# Fitting a helical minibinder to a YcfA family protein

The site on this YcfA family protein, from the Microgenomates group, poses a problem of mixed chemistry. Greasy side chains lie among lysines, arginines and histidines, on a surface built from strands, loops and helix. A binder has to cover the nonpolar patches without stranding polar groups that would otherwise be content in water.

The target sequence: MGKLSNIRTANAVKAFEEAGFVKISQVGSHIKMRRTTQESKVQTIIIPNHKTLKEGTLRNGILRPIFMTTKEFIDLLER

The starting minibinder, 76 residues long: SPKSPAEKLIEALFALIGKNPEISDEHEGKFYYALQVLSTALDQGEDDAVVLAKAKAVQKELKAYIKKVKAEIAQQ

Structure prediction before any mutation:
């Protein structure tokens, strides 16, 4: 059973907000979020605006590009 | 401010993925990864023409994959 299965998109967005991401815009069926790291690097994520996120899209398409581990993400969800 | 050509193409490719729910979980993740990297590169100041060229390469691959999937479904 994957820890990232059946994640509700609204909860993922809140977890990313806890990590310092801010919603910049909504483009069609996608939510764009952005943060600036302490090293002054901009990170941007595009999140499908569906009720739930596919595990592969969340793991490989969203978390991996920002170097966020599964543990870090789950910890943010549980706040 | 007006969106650059690379930004417009990247947004169009995310929309294309969303219009094709038959894309496998694995392939959706792959294309999301590639497009997220390109979107971040634009936001970090990489040249629009360089990112546009890379986005066009992703477009070619995504469209070929979608065509393949639709052909397989049509033959079932």
């Amino acid at each position: 059973m994957g820890k990232l299965s059946n994640i509700r998109t609204a909860n993922a967005v809140k977890a990313f907000e806890e990590a310092g991401f801010v919603k910049i815009s909504q483009v069609g069926s996608h939510i764009k979020m952005r943060r600036t790291t302490q090293e002054s690097k901009v990170q941007t994520i595009i999140i499908p605006n569906h009720k739930t996120l596919k595990e592969g899209t969340l793991r490989n398409g969203i978390l991996r590009p920002i170097f966020m581990t599964t543990k870090e993400f789950i910890d943010l969800l549980e706040r | 401010s007006p969106k650059s050509p690379a930004e417009k193409l990247i947004e169009a490719l995310f929309a294309l993925i969303g219009k094709n729910p038959e894309i496998s979980d694995e392939h959706e993740g792959k294309f999301y990864y590639a497009l997220q990297v390109l979107s971040t590169a634009l936001d970090q100041g990489e040249d629009d023409a360089v990112v546009l060229a890379k986005a066009k390469a992703v477009q070619k691959e995504l469209k070929a994959y979608i065509k393949k999937v639709k052909a397989e479904i049509a033959q079932q």

All structures and binding outcomes here are computed predictions, with no experimental measurements behind them. Each variant makes one mutation in the parent, the best design up to that point.

## F14->I

F14, on the binder's first helix, rests against target H30 and I46. Is isoleucine here a gain, a loss or neutral for binding?

A predicted loss. I14 touches the same pair, but binder Y32 loses its contacts with target H30 and G61. The flat ring may help organize the surrounding interface.

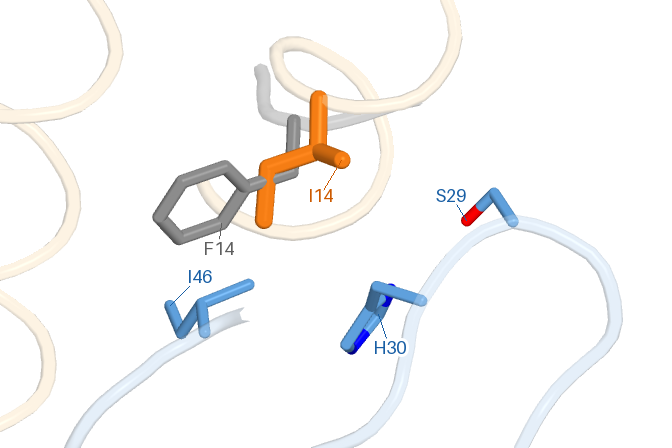
F14->I beside target S29, H30 and I46, with the old side chain gray, the new one orange and target residues blue. Throughout, dashed lines are the polar contacts of just the one model drawn; the text goes by what most predictions agree on, which may be fewer bonds.

## D25->W

D25, on the binder's second helix, hydrogen-bonds to the backbone of target G56. How would binding shift with tryptophan?

It is predicted to weaken sharply, and no reliable pose emerges. A bulky indole is probably a poor substitute for a small group that accepts a backbone hydrogen bond.

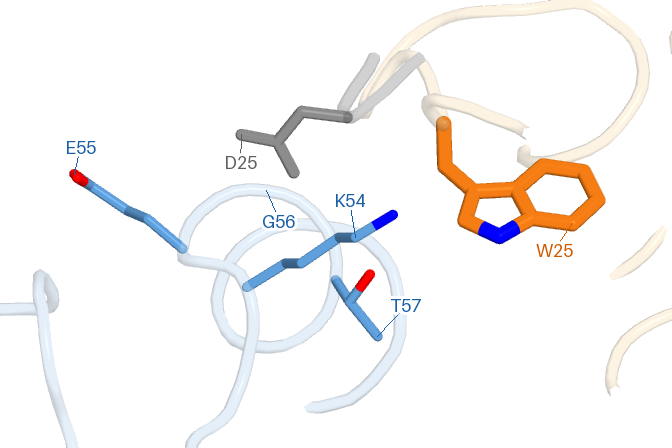
D25->W laid onto the parent's pose, near target K54, E55, G56 and T57.

## S39->W

Binder S39, on the second helix, only grazes target K32 and T44. Which binds more tightly, the tryptophan variant or the parent?

The parent, by a wide predicted margin. The variant finds no convincing placement, suggesting that serine's light contact does not mean there is room to spare.

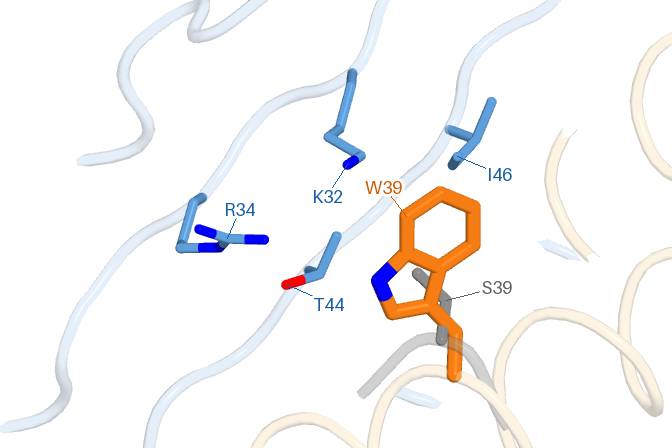
S39->W with target K32, R34, T44 and I46.

## Q44->A

Further along that helix, binder Q44 lies against target V42 and hydrogen-bonds to its backbone. Does alanine count as a gain, a loss or neither?

A loss, in the model. A44 hardly reaches V42 and has no side-chain group to bond with it. A new salt bridge from binder D43 to target K32 apparently cannot compensate.

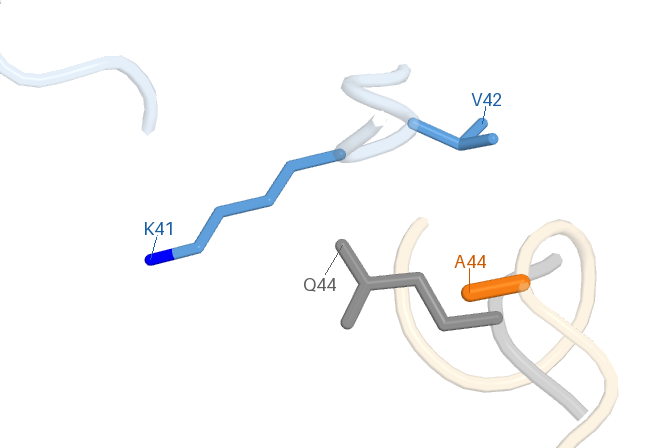
Q44->A next to target K41 and V42.

## Q44->Y

What happens to binding if tyrosine takes over Q44's contact with target V42?

Predicted binding drops steeply, leaving no trustworthy pose. Tyrosine can donate a hydrogen bond, but its rigid ring probably cannot aim it at this strand as glutamine can.

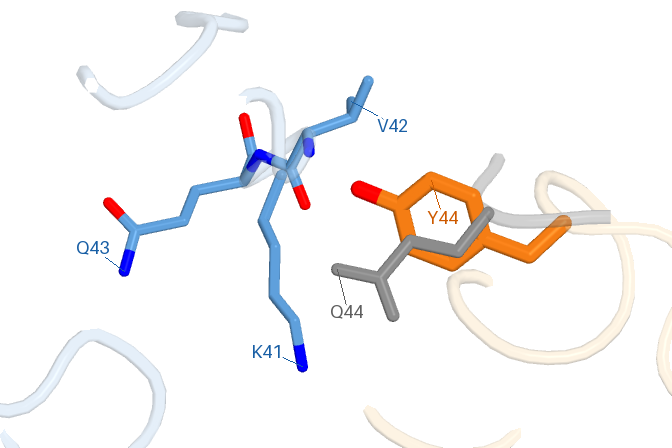
Q44->Y overlaid on the parent's pose, beside target K41, V42 and Q43.

## G18->Y

G18, on the binder's first helix, makes no consistent contact with the target. Which binds better, glycine or tyrosine?

Tyrosine is predicted to, and this variant becomes the parent. Y18 settles against target S29, H30, N49 and H50 and hydrogen-bonds to the N49 backbone. The ring likely helps by covering a patch that glycine leaves bare.

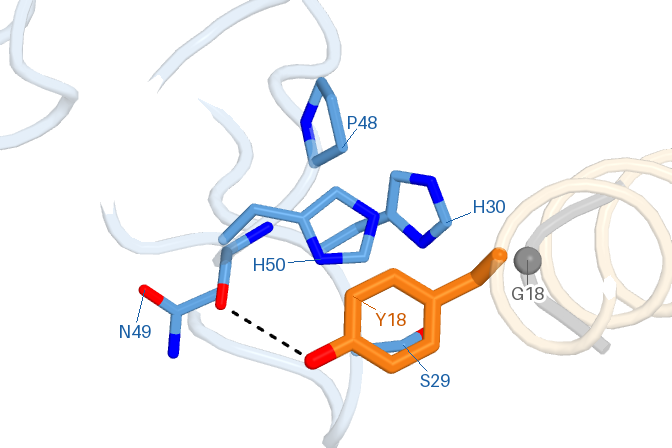
G18->Y among target S29, H30, P48, N49 and H50.

## Q36->G

Binder Q36, on the second helix, contacts target I46 and P65 and hydrogen-bonds to the backbones of I46 and G61. Is glycine a gain, a loss or neutral?

A large computed loss. G36 merely brushes target T44. Removing the amide breaks a link between a target strand and helix, and glycine may also loosen the binder's own helix.

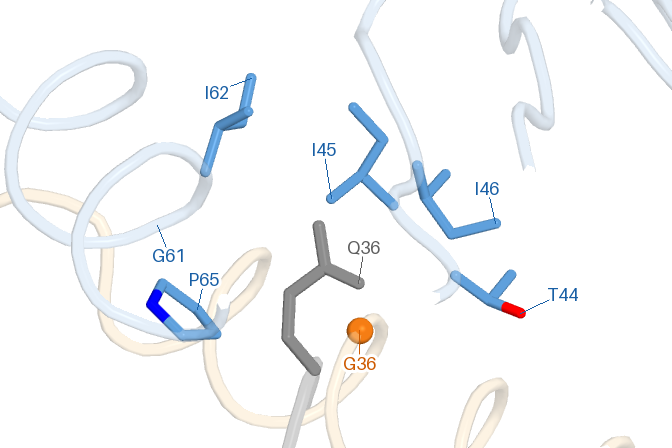
Q36->G with target T44, I45, I46, G61, I62 and P65.

## P21->Y

P21, in the loop between those binder helices, hydrogen-bonds through its backbone to target K54. How would binding respond to tyrosine?

It is expected to weaken greatly, with no dependable pose. Proline's ring restricts the backbone, so it may hold the loop in the shape that meets K54.

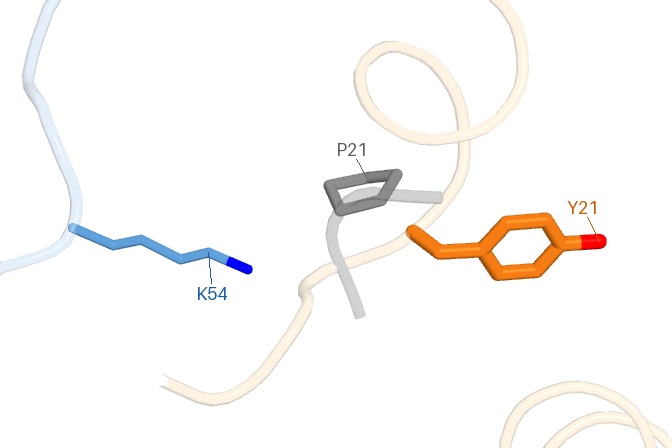
P21->Y placed on the parent's pose, near target K54.

## Y32->R

Y32, on the binder's second helix, hydrogen-bonds to target H30 and nestles against H30, P48, T57 and G61. Does the arginine variant or the parent bind more tightly?

They look equivalent in the prediction, so Y32 stays. R32 keeps the H30 hydrogen bond and the contacts with P48 and T57, though binder E28 stops resting on target K54. A long chain with a polar tip can apparently do much of tyrosine's job.

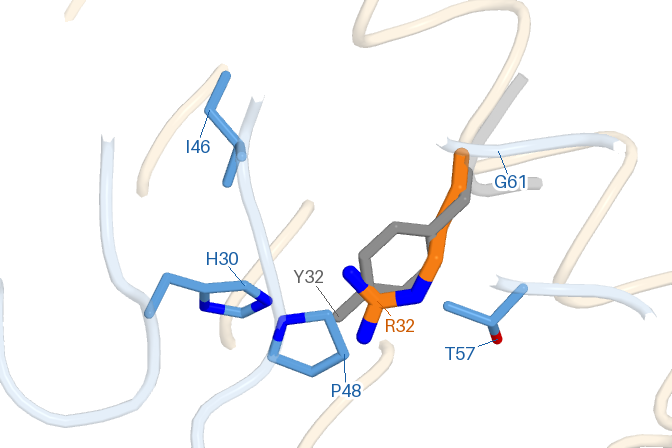
Y32->R amid target H30, I46, P48, T57 and G61.

## Y33->Q

Next door, binder Y33 covers target N60, R64 and P65. Is glutamine a gain, a loss or neutral?

A modelled loss. Q33 retains only N60. Proline rings and arginine side chains both pair well with aromatic faces, which a slender amide probably cannot replace.

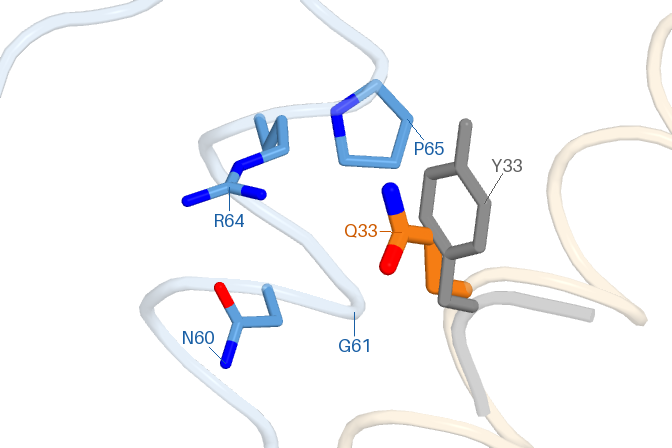
Y33->Q beside target N60, G61, R64 and P65.

## Q44->R

In the current parent, binder Q44 makes only a glancing contact with target K41. How would arginine shift binding?

It is predicted to strengthen it, and R44 is carried forward. R44 lies on target V42 and hydrogen-bonds to its backbone. The salt bridge from binder D43 to target K32 also appears, but it did with alanine too. The likelier advantage is a long, flexible donor, which neither alanine nor tyrosine offers.

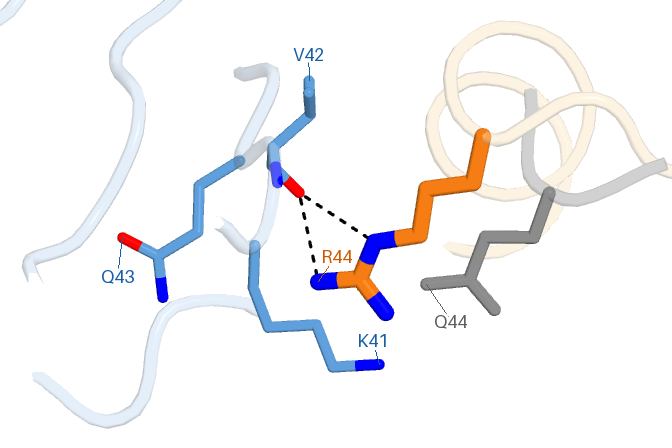
Q44->R alongside target K41, V42 and Q43.

## Y32->A

Binder Y32 still bonds to target H30 and touches P48, T57 and G61. Which binds more tightly, the alanine variant or the parent?

The parent, by prediction. A32 scarcely meets G61. Binder F14 loses target H30, while binder Y18 trades packing on target S29 and H50 for I46. Given arginine's result, this position seems to need reach and a polar tip more than a ring.

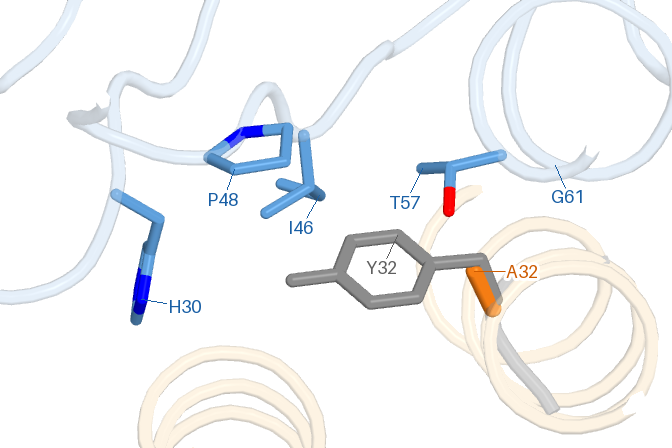
Y32->A with target H30, I46, P48, T57 and G61.

## Y18->D

In this parent, binder Y18 lies across target S29, H30 and H50. Is aspartate a gain, a loss or neutral?

A predicted loss. D18 hydrogen-bonds to S29 and touches H30 but gives up H50. It is probably too short to span the patch.

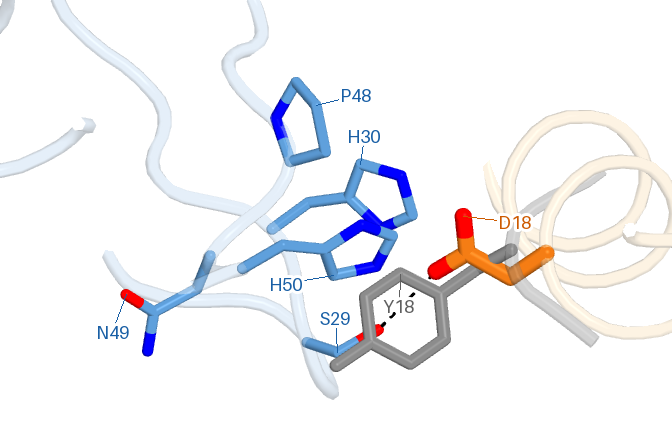
Y18->D near target S29, H30, N49 and H50.

## Y18->H

How would binding change with histidine, a smaller ring, in Y18's place against target S29, H30 and H50?

It would likely weaken. H18 contacts S29 and H50 and bonds to the S29 backbone, but misses H30. Some contacts form elsewhere, while binder Y32 and Q36 lose hydrogen bonds to target H30 and I46, respectively. Aromatic character alone seems insufficient.

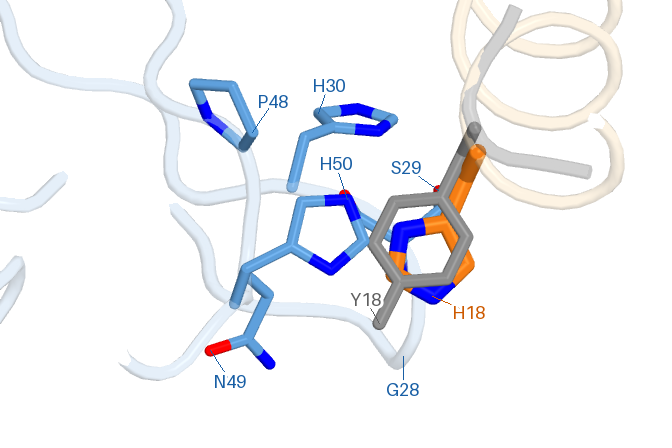
Y18->H near target G28, S29, H30 and H50.

## Y18->N

Which binds more tightly at target S29, H30 and H50, the parent's Y18 or asparagine?

The prediction favors the parent. N18 bonds to the S29 backbone and touches S29 and H50, but neither it nor binder Y32 now packs against H30. A hydrogen bond again appears a poor trade for coverage.

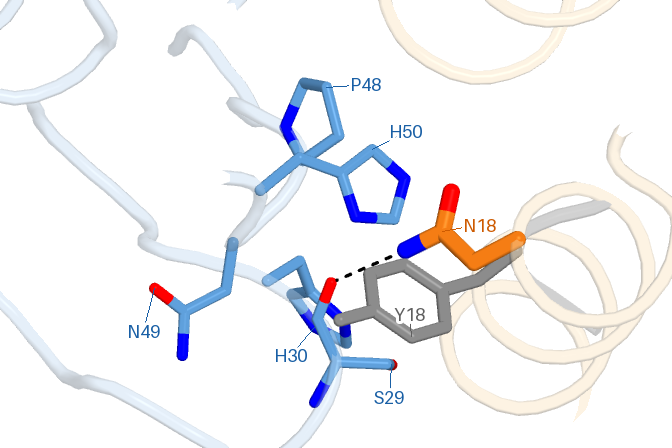
Y18->N beside target S29, H30, P48 and H50.

## Y18->Q

Glutamine is one carbon longer than asparagine. Replacing Y18 over target S29, H30 and H50, is it a gain, a loss or neutral?

A heavy predicted loss. Q18 hydrogen-bonds to S29 and H50 and rests on H30 and H50. Contacts appear elsewhere too, although binder I23 loses its backbone bond to target K54. Tyrosine's broad ring seems preferable to all these replacements, but the contacts do not explain why glutamine fares so poorly.

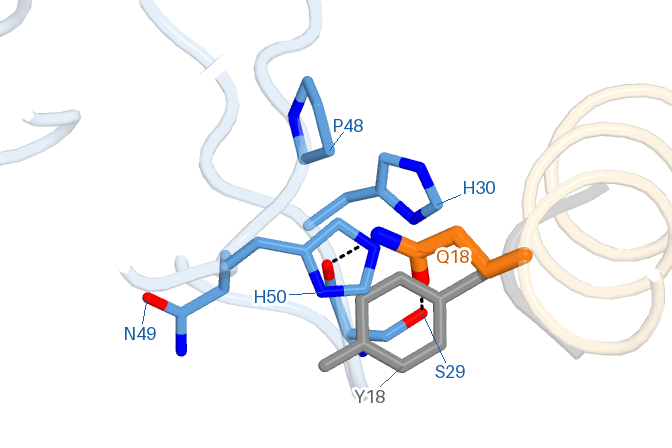
Y18->Q among target S29, H30, N49 and H50.

## Q36->N

Binder Q36 sits against target I45, I46 and P65, bonding to the backbones of I46 and G61. How would the shorter asparagine shift binding?

It would probably strengthen it, and this variant becomes the parent. N36 keeps all those contacts. Binder E7 gains a salt bridge to target K32, binder Y33 reaches target N60, and binder T40 bonds to the backbone of target T44. The shorter amide may let the helix seat more closely while preserving the bonds glycine cannot make.

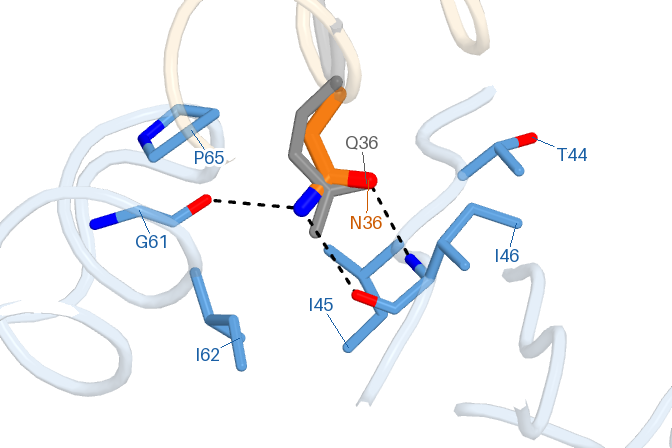
Q36->N with target T44, I45, I46, G61, I62 and P65.

## D25->Q

Binder D25 still hydrogen-bonds to the backbone of target G56. Does the glutamine variant or the parent bind more tightly?

Neither has a clear predicted edge, so D25 stays. Q25 keeps the bond and leans on target K54 and G56, while binder Y33 loses target N60. Set beside tryptophan, this suggests that a modest hydrogen-bond acceptor matters more than negative charge.

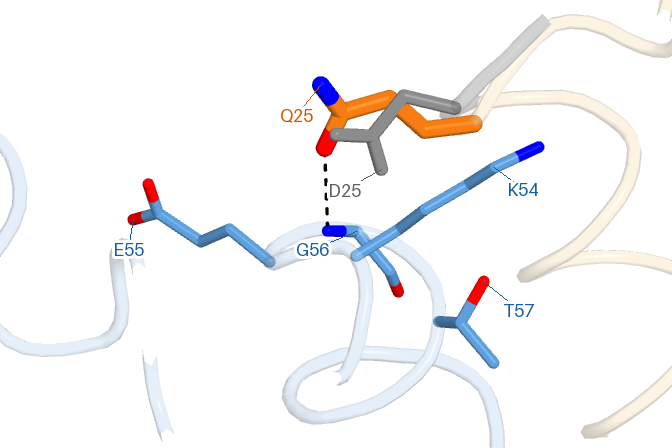
D25->Q near target K54, E55, G56 and T57.

## I23->K

I23, in the binder's loop, hydrogen-bonds through its backbone to target K54. Is lysine a gain, a loss or neutral?

A large loss in the prediction. K23 has no lasting target contact. Binder E7, F14 and Y18 each lose a contact, while binder L35 and S39 gain one. Isoleucine may brace the loop, or the new charge may repel K54; the contacts cannot tell these apart.

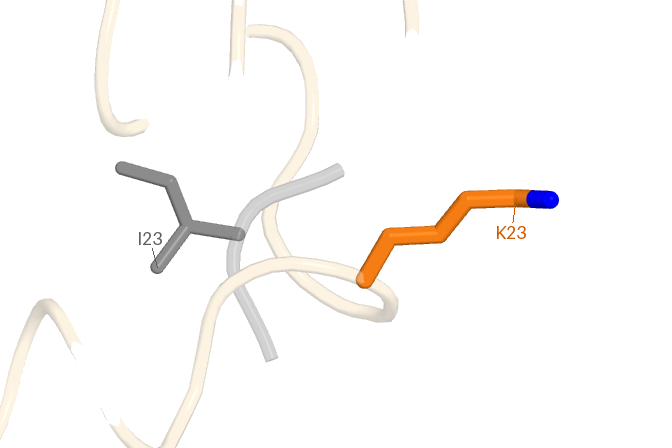
I23->K with the parent binder laid onto the variant's pose, and no target residue near enough to draw.

## What this target wants

The best design combines G18->Y, Q44->R and Q36->N. It is predicted to bind far better than the starting design, with a confidently modelled interface.

Its sequence: SPKSPAEKLIEALFALIYKNPEISDEHEGKFYYALNVLSTALDRGEDDAVVLAKAKAVQKELKAYIKKVKAEIAQQ

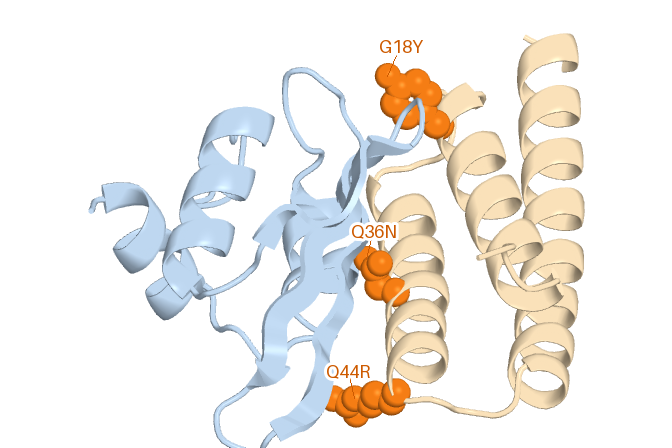
The final complex, with the target pale blue, the binder pale orange and the mutated side chains as orange spheres.

The predictions favor broad aromatic rings at three binder positions: F14 on target H30 and I46, Y18 across target S29, H30 and H50, and Y33 over target N60, R64 and P65. Binder position 32 needs a long side chain that can hydrogen-bond to target H30, with tyrosine and arginine faring about equally.

Where the target exposes backbone, they favor polar groups of the right length: a short amide at binder position 36 for target I46 and G61, arginine at 44 for target V42, and aspartate or glutamine at 25 for target G56. Binder E7, E28 and D43 pair with target K32, K54 and R34 in the final model, though no variant tests them.

The predictions argue against bulky rings at binder positions 25, 39 and 44, smaller polar residues at 18 and 33, and stripping the side chains from 32, 36 or 44. They also favor keeping binder P21 and I23, whose backbones meet target K54.